# Helical minibinders against a DUF1027 domain-containing protein

The binding site on this DUF1027 domain-containing protein from Mycoplasmatota poses a problem of mixed chemistry. Lysines and arginines lie among glutamates, threonines and a few nonpolar side chains, and a binder must offset the cost of stripping water from whichever polar groups it covers. The starting design, a 94-residue minibinder, meets the site with its first and third helices.

Target sequence: MIIETQFGNFTLIDQTKDAFDIVKFQERYVPETFDKYDYIVGDVASDLLRIKGFFDNTKEKRNLKTIPDYINETCNFACGYFILKRIK

Starting design: LRRIARTLDRIMTELIDIMPAVRRHNYNREEALRTLRRFRREAKRIRRLLARIKREVKRHNNSAAALRSIDSMEVDVDDIETTINAIERAIAQN

All structures and binding outcomes here are computed, not measured. Each mutant is made from the baseline, the best design up to that point, and compared with it. Its replacements are carried forward only if it becomes the new baseline.

## Helix 3 beside target R62 and T33

S72D leaves predicted affinity about the same. Binder S72 forms a backbone hydrogen bond with target R62, and the aspartate keeps that bond while adding a salt bridge to the same arginine. The new pair may only repay the cost of desolvating it, and the baseline retains serine.

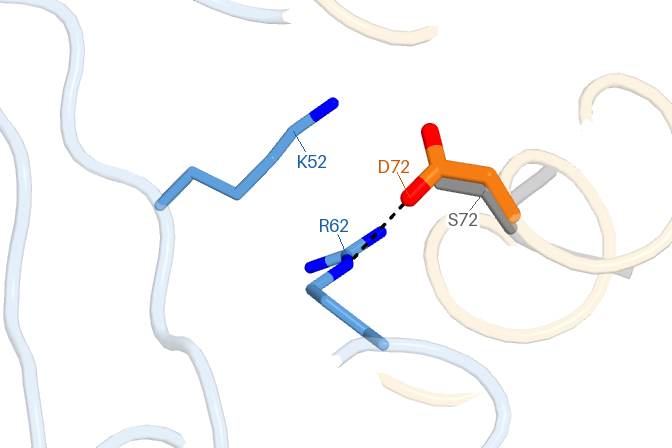
S72D near target K52 and R62, with the old side chain in gray, the new one in orange and target residues in blue. The close-ups each come from a single predicted structure, whose polar contacts are dashed; some don't hold up in repeat predictions, and the text doesn't count them.

T83S is expected to be a much weaker binder. Either side chain hydrogen-bonds to target T33, but serine lacks the methyl group of threonine. Helix 1 also loses contacts, including the packing of binder I16 on target I51 and binder P20 on target R28. The shape of threonine may therefore help seat the whole binder.

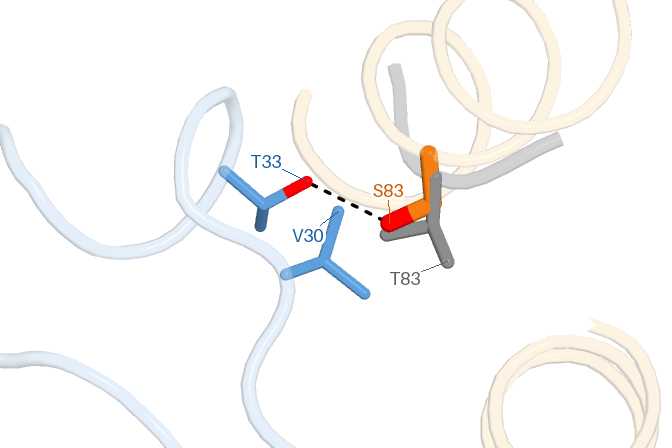
T83S with target V30 and T33.

## Helix 1 along target E27 and R28

I16D underperforms in silico. Binder I16, in helix 1, packs against target R28, F34 and I51. Aspartate gains a salt bridge to R28 but gives up the two hydrophobic partners, and binder D9 loses its bridge to target K52. A carboxylate is probably costly in these partly nonpolar surroundings.

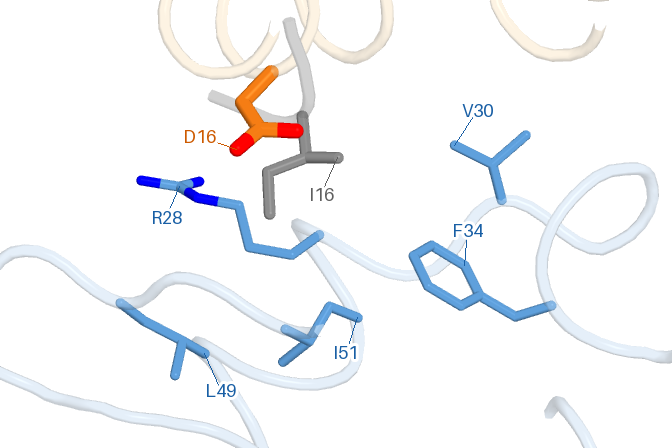
I16D among target R28, V30, F34, L49 and I51.

With D17N, the binder is about as likely to bind, by the model. The salt bridge from binder D17 to target R28 becomes a hydrogen bond, suggesting that a neutral acceptor serves this arginine about as well as a charge. The baseline is unchanged.

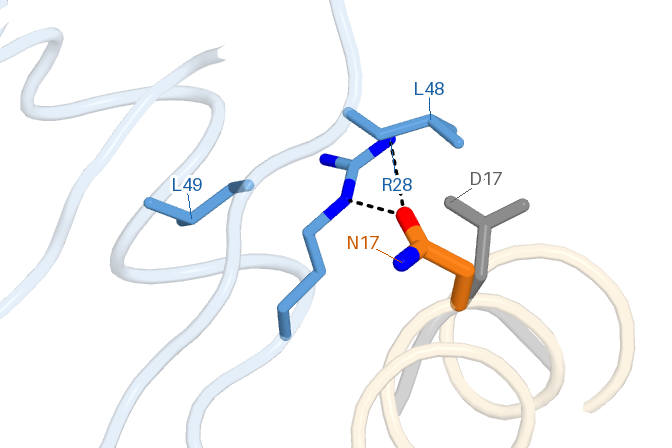
D17N beside target R28, L48 and L49.

Predicted affinity decreases for D9I+P20W+T83N. In helix 1, isoleucine at 9 still lies against target R50 but cannot form the aspartate's salt bridges to R50 and K52. Tryptophan at 20 packs on target E27 and bonds to its backbone, without the proline's contact with R28. Asparagine at 83 only grazes target T33, and binder R23 loses its bonds to the target backbone at E27 and Y29. Any of these losses could contribute.

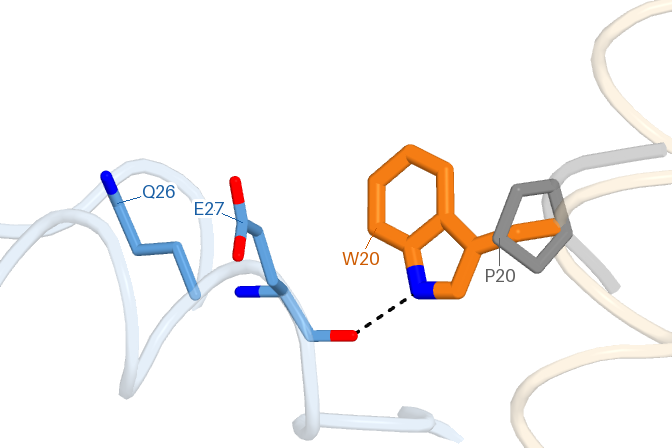
P20W near target Q26 and E27, with the old binder superimposed on the new pose.

I16G performs on a par with the baseline in silico and is not adopted. Glycine gives up the packing on target R28, F34 and I51, while new backbone hydrogen bonds link binder T13 to target R28 and binder T83 to target T33. These may compensate. The earlier aspartate result thus seems to reflect the added charge more than the missing isoleucine.

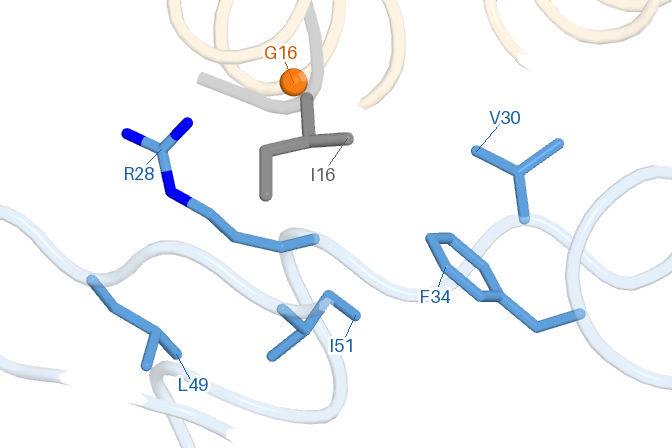
I16G with target R28, V30, F34, L49 and I51.

R24H makes little difference to predicted affinity. Binder R24 forms a salt bridge with target E27, which histidine hardly reaches. The pair appears to contribute little, as is common where water competes for both charges, and arginine stays in the baseline.

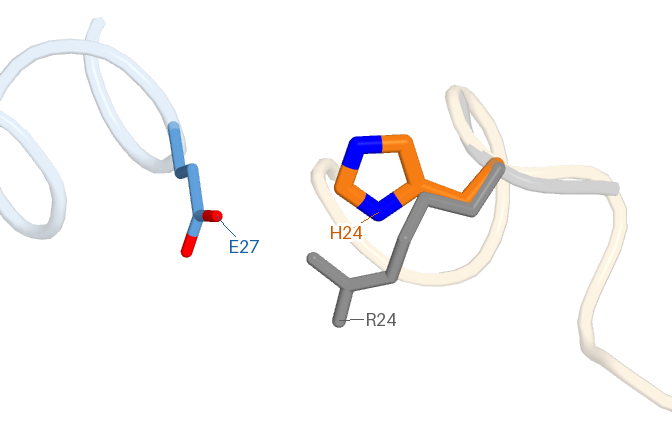
R24H opposite target E27.

## The helix 3 aspartates and the target's basic residues

T13V+D71G+D76Y is far less likely to bind, by the model. Valine at 13 gains packing on target R50, but glycine at 71 loses most of its contact with target K61. Tyrosine at 76 rests on target K52, where aspartate bridged both K52 and R62. Binder E74 and V75 also lose their contacts with target K61. Lost charge pairing is a plausible cause, although no replacement is isolated.

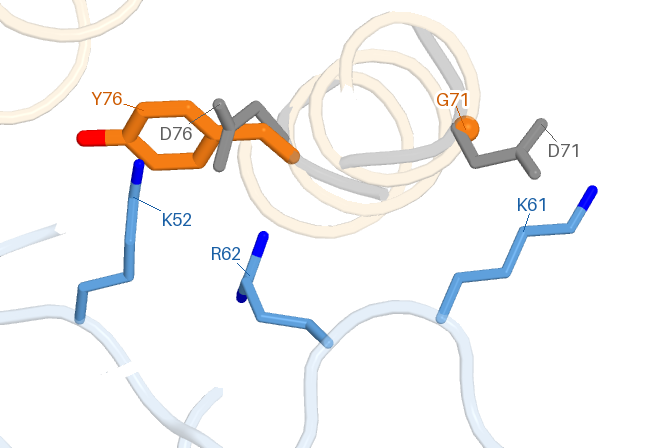
D76Y and D71G with target K52, K61 and R62.

For D17F+D71R+D79V, predicted affinity decreases sharply. The model cannot place this mutant reliably, so only the old contacts offer clues. Binder D17 paired with target R28, D71 lay against target K61, and D79 bridged target K36 and R62 while hydrogen-bonding to Y37. Removing these acids and adding an arginine probably suits such a basic surface poorly.

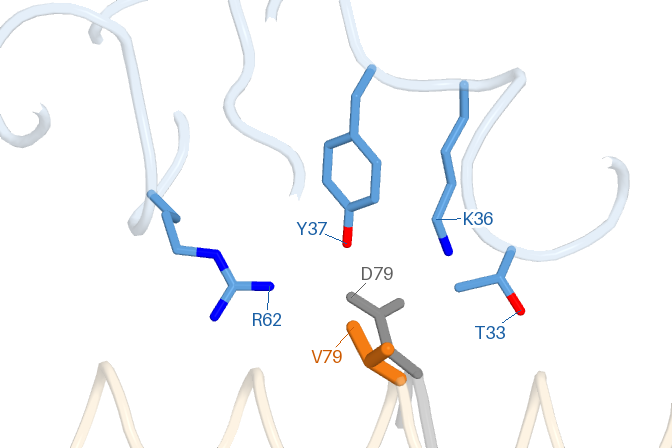
D79V with target T33, K36, Y37 and R62.

I16Y+D76Y+T82Q underperforms by a wide margin in silico. Tyrosine at 16 packs on target R28 and I51 and bonds to the I51 backbone, but lacks the contact with F34. Glutamine at 82, in helix 3, touches target T33 alone, whereas threonine also reached E32. Tyrosine at 76 again forfeits the bridges to target K52 and R62. Its presence in both this mutant and the earlier one casts suspicion on it without proving the case.

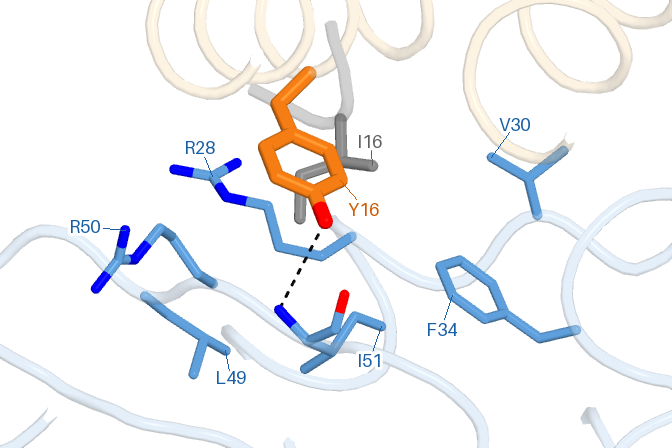
I16Y among target R28, V30, F34, L49, R50 and I51.

## Around target L48, R50 and E32

T13A is expected to be a stronger binder and becomes the baseline. Binder T13 only brushes target L48, L49 and R50, whereas alanine packs against L48 and R50. Binder D17 also gains contact with L48, though binder D9 stops packing on R50. The smaller side chain may let helix 1 settle closer, and alanine favors helical structure more than threonine does.

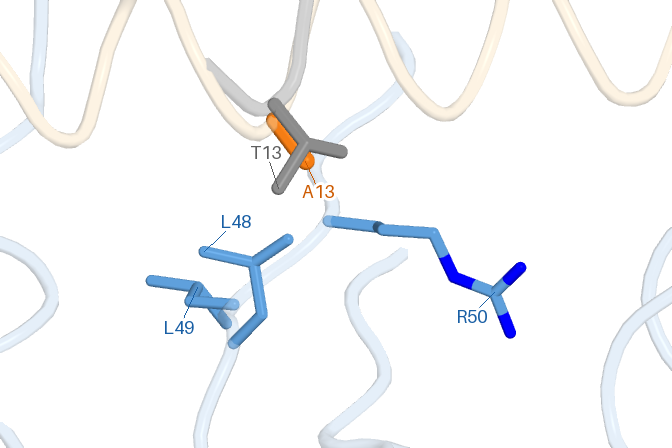
T13A against target L48, L49 and R50.

A66E is expected to be neither stronger nor weaker. Neither side chain at this helix 3 position makes lasting contact with the target, so the added charge has no evident partner there. Alanine is retained.

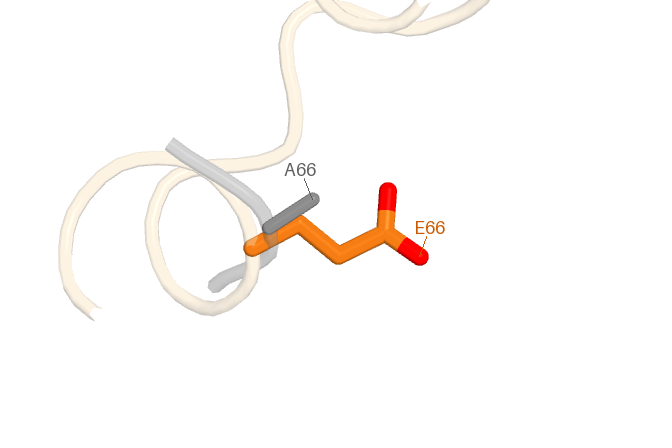
A66E, with no target residue close enough to be drawn.

T82S is much less likely to bind, by the model. Binder T82 packs on target E32 and T33, and serine keeps only T33. Across the interface, binder A13 loses target L48 and R50 and binder I16 loses F34, although binder D9 regains contact with R50. As at position 83, removing a methyl group seems to alter how both helices sit.

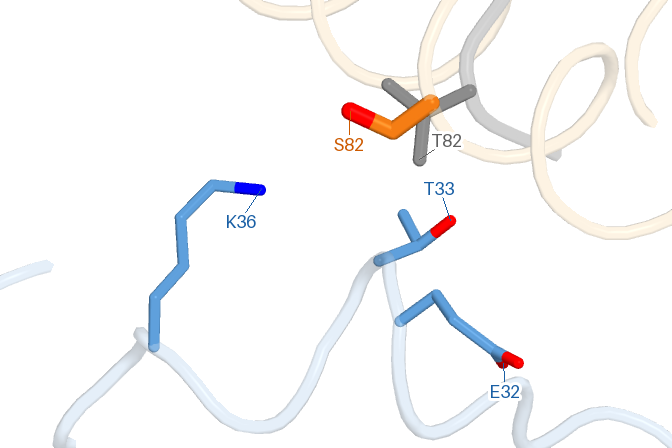
T82S beside target E32, T33 and K36.

P20I+E42R+E74Q outperforms the baseline in silico and takes its place. Isoleucine at 20 packs on target E27, where proline touched both E27 and R28. Position 42, in helix 2, has no steady contact before or after. Glutamine at 74 hydrogen-bonds to target K61, which glutamate scarcely touched in the preceding baseline. Binder A13 trades its packing for a backbone bond to target R28, and binder D9 packs on and bridges to R50. Removing a proline may steady helix 1, but the gain belongs to the set as a whole.

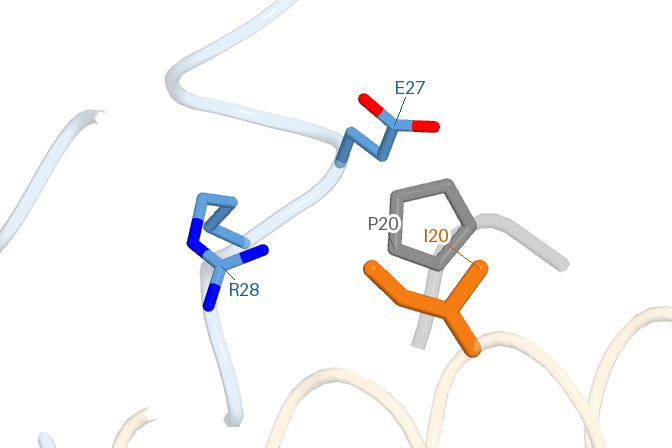
P20I with target E27 and R28.

## From target V30 and T33 to the K61 loop

T83H causes a large decrease in predicted affinity. Histidine keeps the hydrogen bond to target T33 and adds packing on V30, yet binder A13 loses its backbone bond to target R28. Since smaller serine and larger histidine both fare badly while bonding to T33, the position appears to need the particular size and shape of threonine.

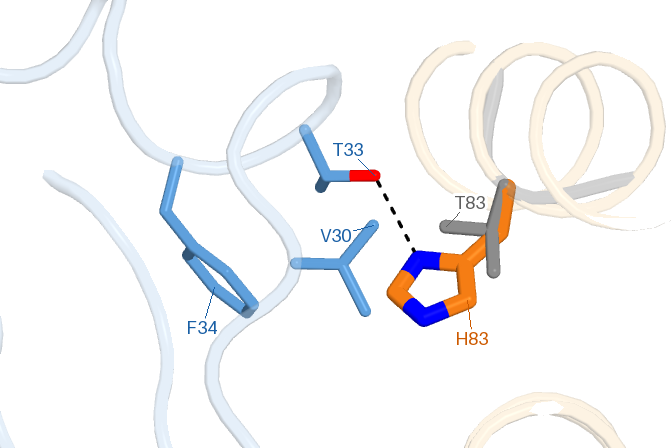
T83H with target V30, T33 and F34.

I16R+M19Y+S72Y is expected to be a far weaker binder. Arginine at 16 sets a positive charge beside target R28. Tyrosine at 19 packs on target V30, as methionine did. Tyrosine at 72 exchanges hydrogen bonds to target R62 for packing on R62 and T66 and a bond to the T66 backbone. Binder A13 and R23 also lose their hydrogen bonds to the target. Repulsion and added bulk are both possible causes.

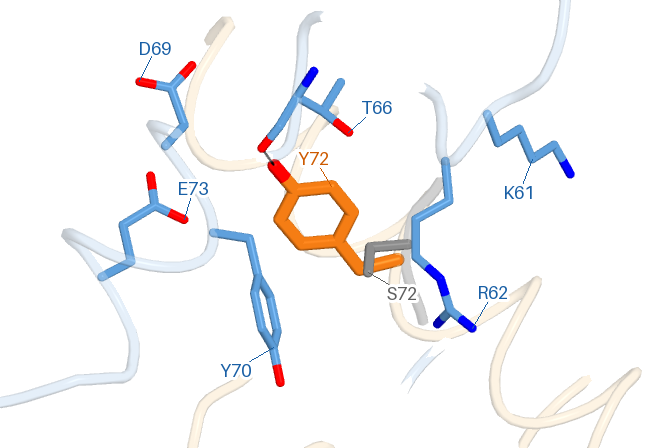
S72Y near target K61, R62, T66, D69, Y70 and E73.

Predicted affinity holds roughly steady with R24S, and the baseline stands. Serine loses the salt bridge to target E27, and binder R23 loses its bond to the backbone of that residue. Together with the histidine result, this suggests that the charge at position 24 is dispensable.

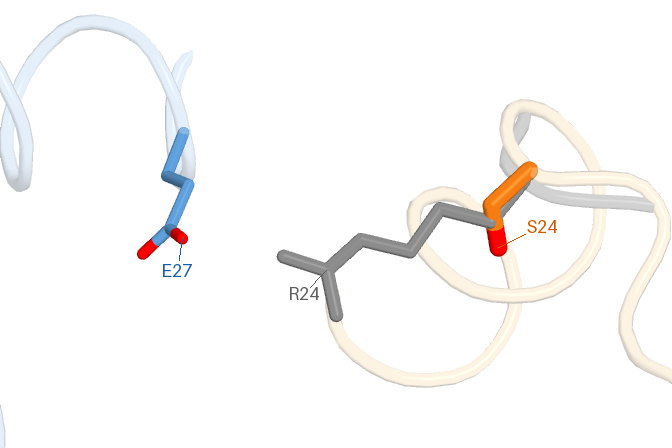
R24S with target E27.

I20R+Q74E+D79T underperforms severely in silico. Arginine at 20 still packs on target E27 but brings like charge near R28. Glutamate at 74 turns the hydrogen bond with target K61 into a salt bridge. Threonine at 79 keeps the bond to target Y37 but loses the bridges to K36 and R62 and the packing on T33 and Y37. Binder R23 also leaves the target backbone for E32. The changes at 20 and 79 are the likelier causes, though neither is tested alone.

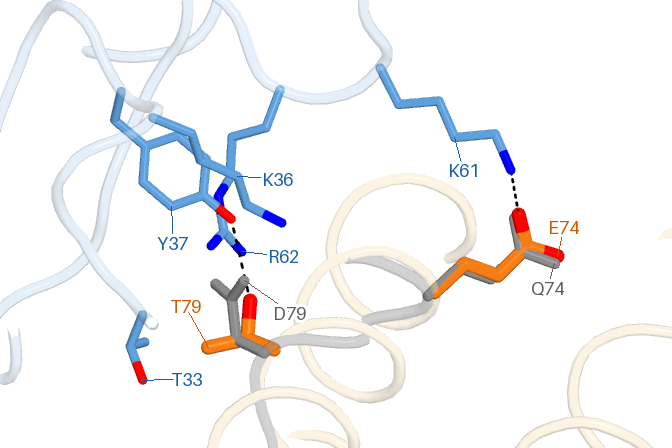
D79T and Q74E with target T33, K36, Y37, K61 and R62.

## The interface as a whole

The best design carries T13A+P20I+E42R+E74Q. It has a confidently modelled interface and is expected to be a much stronger binder than the starting design.

Final design: LRRIARTLDRIMAELIDIMIAVRRHNYNREEALRTLRRFRRRAKRIRRLLARIKREVKRHNNSAAALRSIDSMQVDVDDIETTINAIERAIAQN

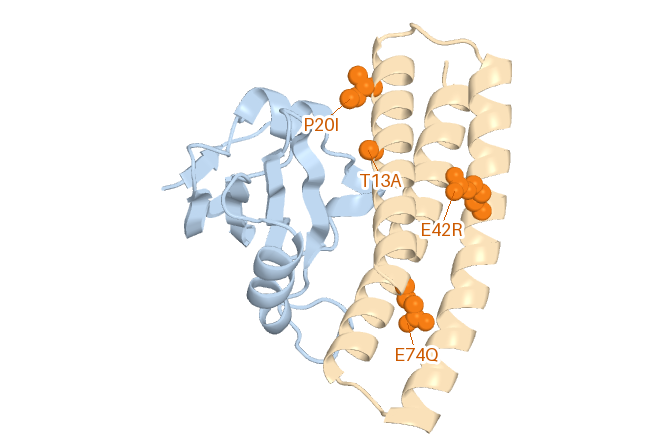
The final complex, with the target in pale blue, the binder in pale orange and side chains that differ from the start as orange spheres.

The predictions favor a close fit at target E32 and T33, supplied by threonines at binder positions 82 and 83. Serine at either position, or histidine at 83, carries a large predicted cost. They also favor keeping binder D76 and D79 against target K36, K52 and R62, and binder D9 against target R50 and K52, although that evidence comes only from combined replacements.

In helix 1, the predictions favor small alanine at 13, and isoleucine at 20 together with the accompanying R42 and Q74. Binder R23 bonds to the target backbone in the best design. Position 16 accepts isoleucine or glycine but disfavors aspartate, and position 17 accepts aspartate or asparagine as a partner for target R28. Positions 24 and 66 tolerate the replacements tried, and an extra salt bridge from 72 brings no predicted gain. The changes to avoid are reshaping the helix 3 threonines and, less certainly, removing the acids that face the basic residues or placing arginine beside target R28.